Student: What is the target, and where does the binder sit?

Tutor: It is a nucleotide-binding universal stress protein of the UspA family, from Alicyclobacillus. The site is its last strand and the neighbouring helices. All structures and binding outcomes here are computed predictions, not measurements.

Student: The target sequence is: MKKIVLATDGSPSAHKAADMVNHLCSAWPDTEVVAVYVSPELPYPYAMSLEDYRREENLYALDVRQDLMQHLTPAVRPSVTFRHMFGDPCRCICEVAEEETADVVVMGSNGKGVLDRLLMGSVSRGVVDRSKVPVLVVRAS

The starting minibinder is: MKKVFFILKTEDKTLILQAQADIAVEALKLFLEIKKKLEEQGFDVNDYPEESYDSYEEVVKKL

Folding the sequences together gives this model.
């Protein structure tokens, strides 16, 4: 185990995935983690300009990053690179996994986002259909 | 494309390692390493029967 891609959206299920990354990094202490948060480009509200949407999502991504770091142990944090992207979540996650030559993608089973940031149900299925890298889905119980 | 599935349970989590069938051998090796490492950390881990597609079983026989 040398590199993990961790898909996160700050949801409770994303926290379960982060907990598992803590355990994996304890087992393989030299593992690097690339954490990925994807802001959807489409559809977006017409009441907001694209520039305003991107600015608000950039600020929110800082909150997602800070929340993730609080769930990761101090031993893991130095090995984490955080990436914020705009686009289709399935495509973005798979592209990062290939670019980084990841050994595994780790993600939660369900996200329930207020802003349709449901990452884990349909996204996890889409990632498995697309990914040339194994996908570890983490579920409660 | 057909998929392979490997399932591992701990006390509070279910882990589902999913992969396309053309990387089933690599995925199985990764799954067994994860299981072994979690056991070494003192986790009580239980395997569940592997859910596989026909292509997975054929690939595993090459091990």
């Amino acid at each position: 185990m040398k590199k993990i891609v961790l898909a996160t959206d700050g949801s409770p299920s994303a926290h379960k995935a982060a907990d598992m990354v803590n355990h994996l990094c304890s087992a393989w202490p030299d593992t690097e983690v690339v954490a990925v948060y994807v802001s959807p480009e489409l559809p977006y509200p017409y009441a907001m300009s694209l520039e305003d949407y991107r600015r608000e999502e950039n600020l929110y991504a800082l909150d997602v990053r800070q929340d993730l770091m609080q769930h990761l142990t101090p031993a893991v944090r130095p090995s984490v690179t955080f990436r914020h992207m705009f686009g289709d979540p399935c495509r973005c996650i798979c592209e990062v996994a290939e670019e980084e030559t990841a050994d595994v993608v780790v993600m939660g089973s369900n996200g329930k986002g207020v802003l349709d940031r449901l990452l884990m149900g349909s996204v996890s299925r889409g990632v498995v259909d697309r990914s040339k890298v194994p996908v570890l889905v983490v579920r409660a119980s | 494309m057909k998929k392979v599935f490997f399932i591992l349970k701990t006390e509070d989590k279910t882990l589902i390692l999913q992969a396309q069938a053309d990387i089933a051998v690599e995925a199985l090796k990764l799954f067994l390493e994860i299981k072994k490492k979690l056991e070494e950390q003192g986790f009580d881990v239980n395997d569940y029967p592997e859910e596989s597609y026909d292509s997975y079983e054929e690939v595993v026989k090459k091990l």

How do they meet?

Tutor: The binder's second strand pairs with the backbone of target V135, V137 and R139, while its first helix covers target L24 and W28. This is our first template, the best design so far, to which each variant adds mutations.

Student: What does K3E+I23V+F43Q do?

Tutor: It is predicted to impair binding. Binder K3 forms a salt bridge with target D129, whereas glutamate puts like charges together. The shorter V23 loses packing against target V133 and P134, and Q43 trades packing for a hydrogen bond to target H23. Any of these could contribute.

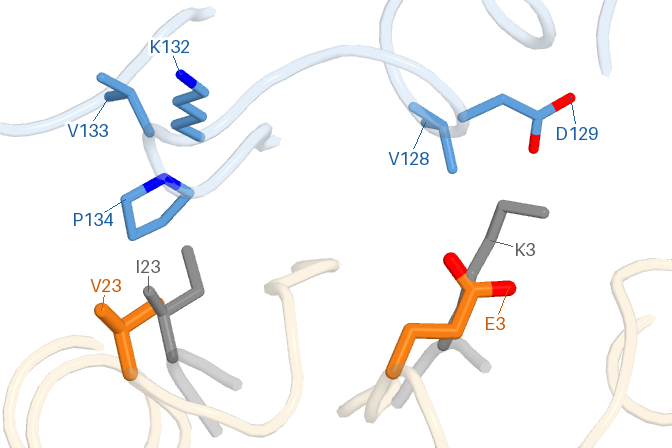
K3E and I23V near target D129, V133 and P134, with old side chains gray, new ones orange and target residues blue. Throughout, dashed lines are the polar contacts of just the one model drawn; the text goes by what most predictions agree on, which may be fewer bonds.

Student: And K3R+L17I+L30A?

Tutor: By the model, it is far less likely to bind. Arginine keeps the salt bridge, but binder I17 loses target P134, and A30 no longer reaches target V104 or P134. Lost hydrophobic packing is the likelier cause.

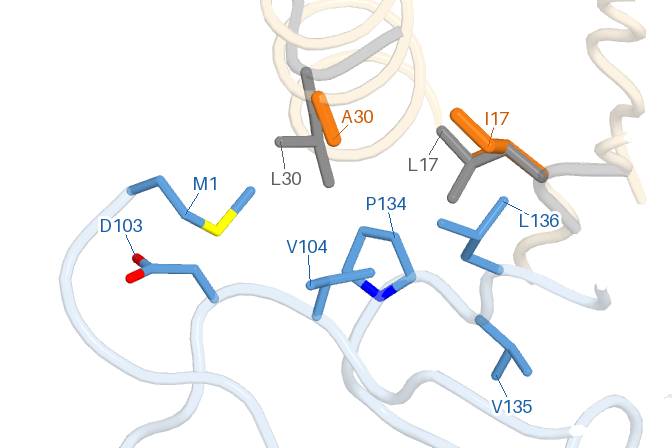
L17I and L30A beside target V104, P134 and L136.

Student: What about L15I+L38V?

Tutor: Predicted binding is severely impaired, and the binder has no reliable placement. In the template, L15 rests against target M20 and V138, while L38 grazes target H23. Both replacements branch close to the backbone and may fit poorly, though their effects cannot be separated.

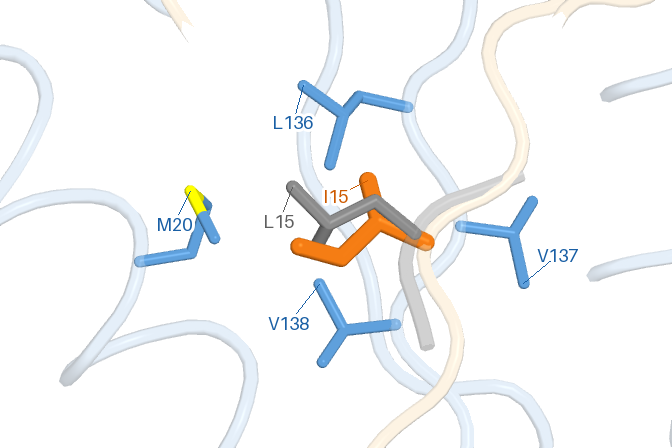
L15I with target M20 and V138.

Student: How does T14A+Q18A+Q20P fare?

Tutor: It is predicted to improve binding and becomes the template. Both alanines keep the strand's backbone hydrogen bonds, and A14 adds packing against target R139. Binder P20 lies against target K132, replacing glutamine's hydrogen bond to the target D129 backbone. Binder K3 exchanges its salt bridge for a bond to the target S131 backbone. Compact side chains may help the strand settle, but the mutations share the credit.

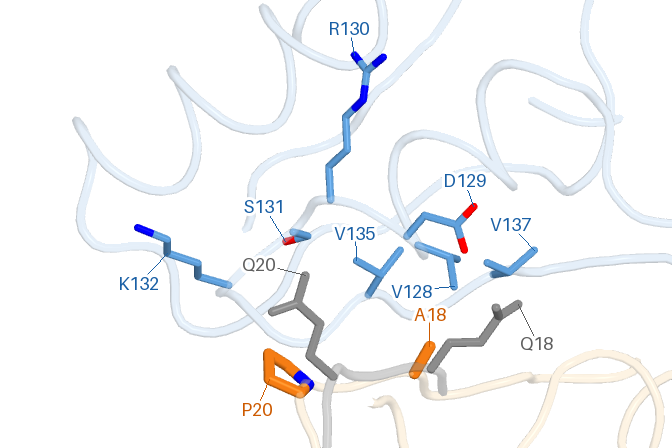
Q18A and Q20P alongside target V128, D129, K132 and V135.

Student: What happens with E11Y+I16V+L63K?

Tutor: The model makes binding less likely. Binder position 11 still only brushes target S141, and V16 keeps its backbone pairing with target V137. Binder K63 loses leucine's packing against target R139, perhaps because both are positively charged.

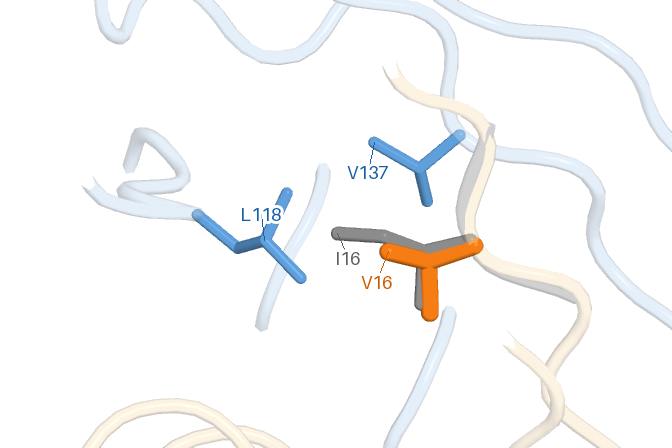
I16V near target L118 and V137.

Student: And L17A+I34T+L63F?

Tutor: This variant is far less likely to bind, with no dependable modelled arrangement. The template's L17 covers target L136, I34 meets target L24 and W28, and L63 touches target R139. Small alanine and polar threonine probably serve the hydrophobic patch poorly.

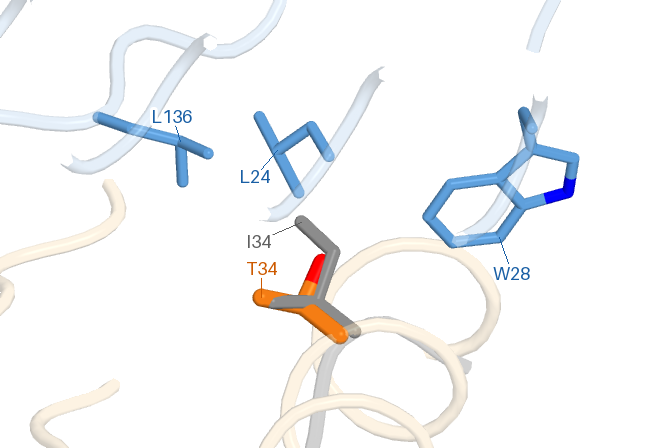
I34T with target L24, W28 and L136.

Student: What does L30P+K37R do?

Tutor: It greatly impairs predicted binding. Binder P30 loses target V104 and P134, and proline may also distort the helix. Binder R37 gains a hydrogen bond to the target A27 backbone but gives up lysine's packing against target W28.

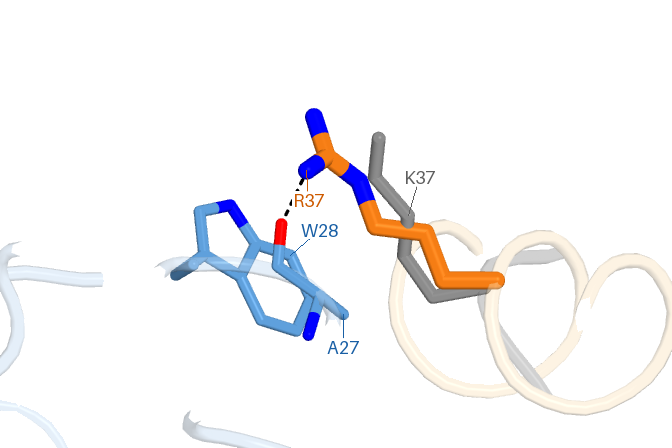
K37R beside target A27 and W28.

Student: How about L17F+Q41M+Y56W?

Tutor: Predicted binding is about unchanged, so the template stays. Binder F17 adds target P134, and W56 adds packing against target V128 and a hydrogen bond to target D129. However, M41 loses glutamine's hydrogen bonds to target H23, and binder L30 and L63 lose their packing. Gains and losses may cancel.

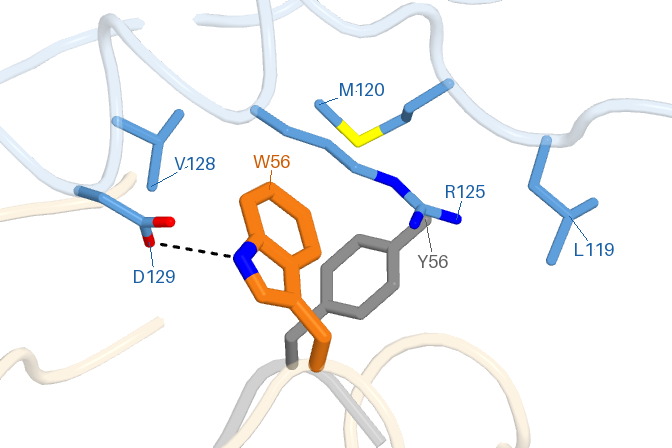
Y56W among target M120, R125, V128 and D129.

Student: And D12V+I34L?

Tutor: That pair is less likely to bind, by the model. Binder V12 keeps the backbone bond to target S141, but L34 meets target L136 instead of L24 and W28. Isoleucine's shape may suit that spot better, although losing aspartate could also matter.

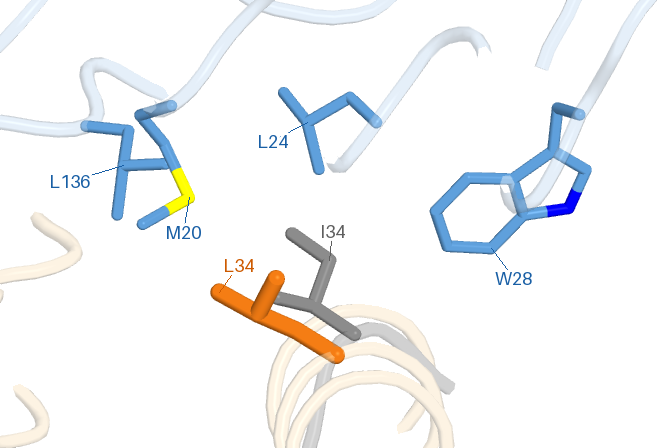
I34L near target L24, W28 and L136.

Student: What comes of L17A+I23V+I34F?

Tutor: A large drop in predicted binding. Binder F34 keeps target L24 and W28 and also reaches M20 and H23. Yet binder A17 scarcely reaches target L136, and binder V23 and L30 lose target P134. Extra bulk on the helix apparently cannot replace packing along the target strand.

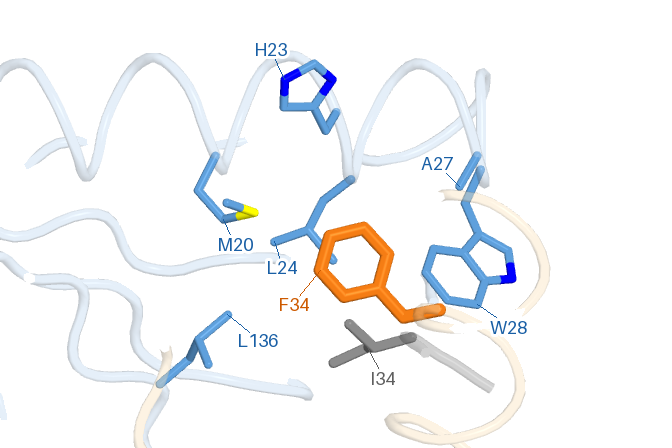
I34F amid target M20, H23, L24 and W28.

Student: What about E11D+L63I?

Tutor: It is about as likely to bind as the template, by the model, and is not kept. Binder D11 gains a hydrogen bond with target S141 involving the backbone, while I63 largely loses leucine's contact with target R139.

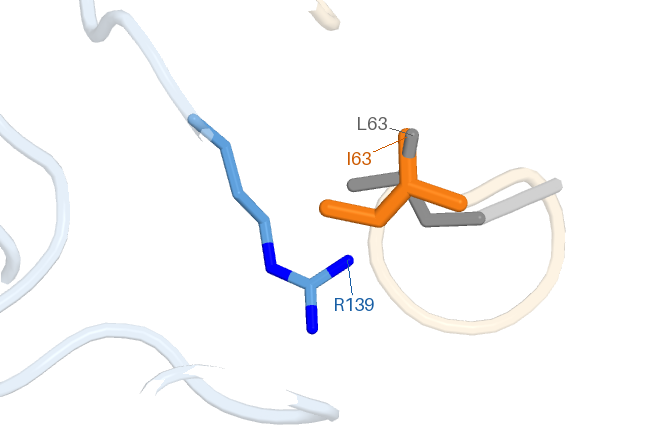
L63I beside target R139.

Student: And E11R+L63F?

Tutor: The prediction hardly moves, and the template stays. Binder R11, like glutamate, only skims target S141, and F63 touches target R139 less than leucine does. Position 11 seems to tolerate either charge.

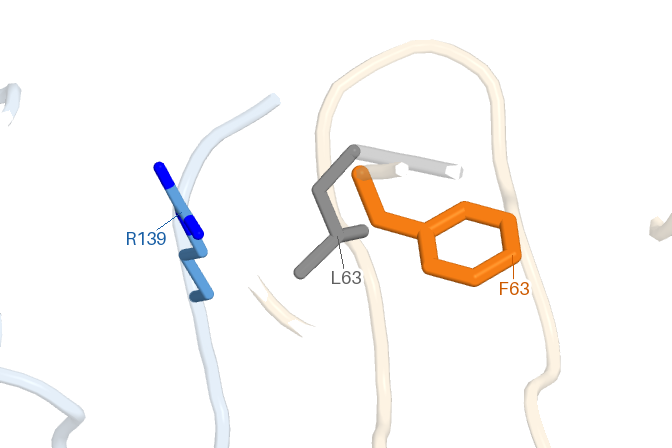
L63F with target R139.

Student: How does L15E+L38I+Y56Q fare?

Tutor: It is predicted to impair binding greatly. Binder E15 still meets target M20 and V138, but placing a charge against nonpolar side chains is probably costly. Binder I38 keeps target M20, and Q56 adds hydrogen bonds to target R125 and D129, while binder D12 loses its backbone bond to target S141. A retained contact need not be a favorable one.

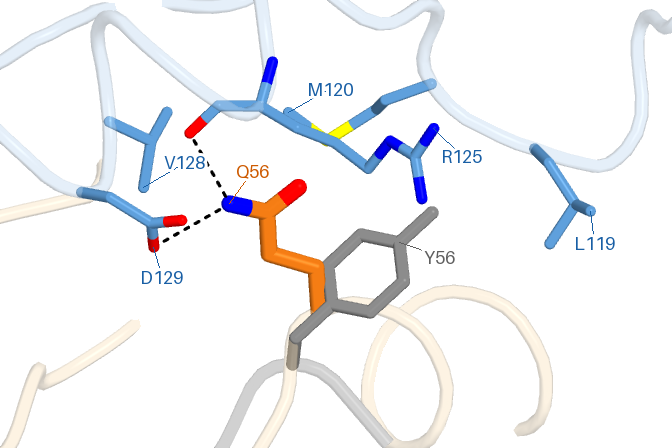
Y56Q near target M120, R125, V128 and D129.

Student: What does A14I+A18V do?

Tutor: It leaves predicted binding much the same, so the alanines stay. Both replacements preserve backbone pairing, and I14 adds packing against target S141, while binder F5 and L63 lose contacts. Very small side chains therefore seem unnecessary here.

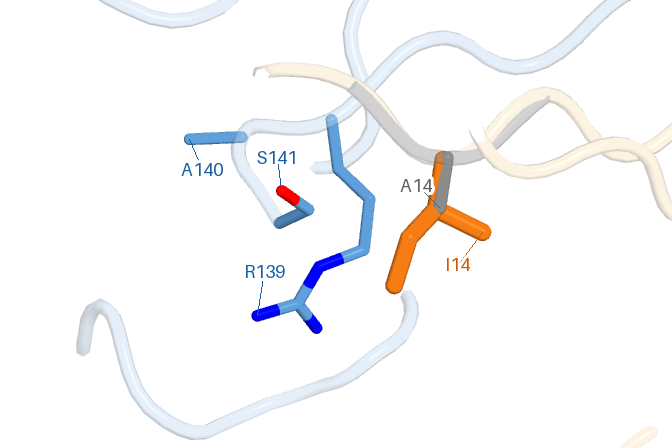
A14I alongside target R139, A140 and S141.

Student: And F31M+L63T?

Tutor: By the model, this variant is more likely to bind, and it becomes the template. Binder F31 has no consistent target contact, whereas flexible methionine reaches target L136. Binder T63 replaces packing against target R139 with a hydrogen bond. Nonpolar meets nonpolar and polar meets polar, so either mutation could help.

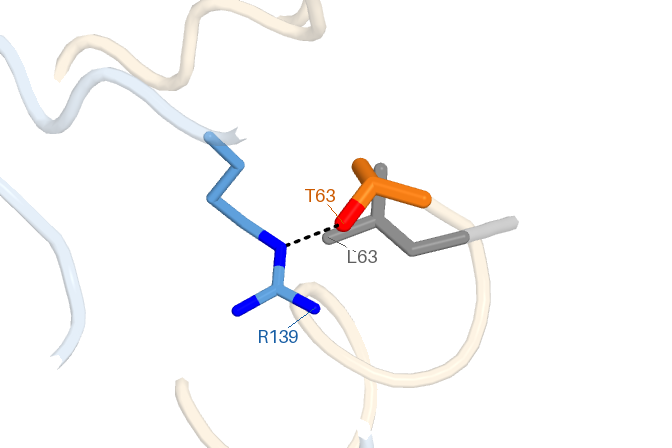
L63T next to target R139.

Student: What about D12Y+P20N+F43Q?

Tutor: It impairs predicted binding. Binder Y12 retains the backbone bond to target S141, N20 loses most of proline's contact with target K132, and Q43 swaps aromatic packing for a hydrogen bond to target H23. Both variants containing F43Q fare worse, but neither isolates it.

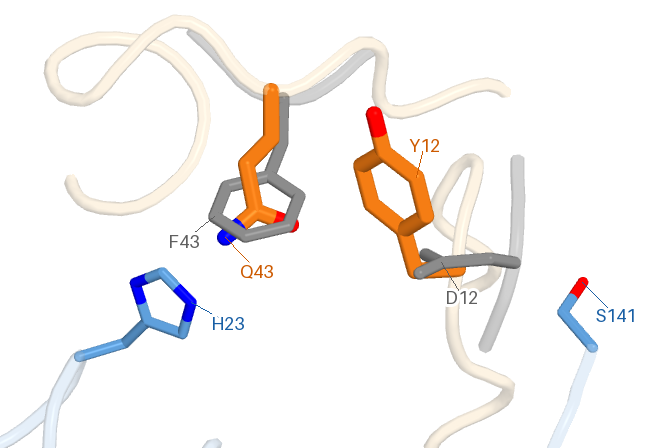
D12Y and F43Q with target S141 and H23.

Student: Which design is best overall?

Tutor: The one carrying T14A+Q18A+Q20P+F31M+L63T, predicted to be far more likely to bind than the start: MKKVFFILKTEDKALILAAPADIAVEALKLMLEIKKKLEEQGFDVNDYPEESYDSYEEVVKKT

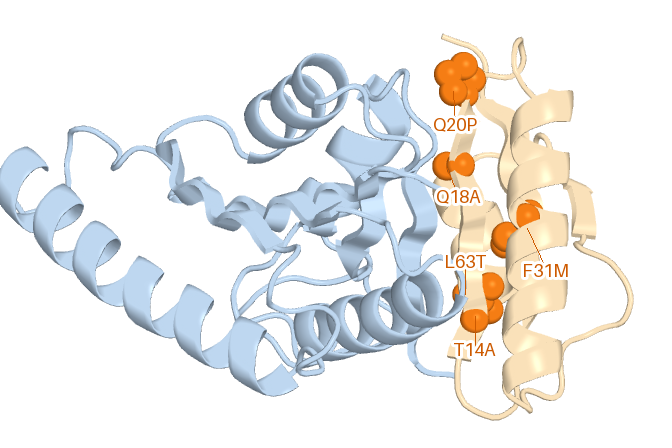
The final complex, with the target pale blue, the binder pale orange and side chains that differ from the start as orange spheres.

Student: So what does this target want from a binder?

Tutor: The predictions favor a strand that pairs through binder positions 12, 14, 16 and 18, where backbone bonds survive several side-chain changes. Beside it, they favor hydrophobic packing: L15 on target M20 and V138, leucine or perhaps phenylalanine at 17 on target P134 and L136, I23 on target P134, L30 on target V104, M31 on target L136, and I34 on target L24 and W28. At the edges, the favored design has binder P20 and F43 for packing and K3 and T63 for hydrogen bonds.

They disfavor variants that shrink binder positions 17, 23 or 30, put proline in the first helix, reshape L15 or I34, or place negative charge at 3 or 15. Because the mutations come in groups, each single-position preference remains an inference.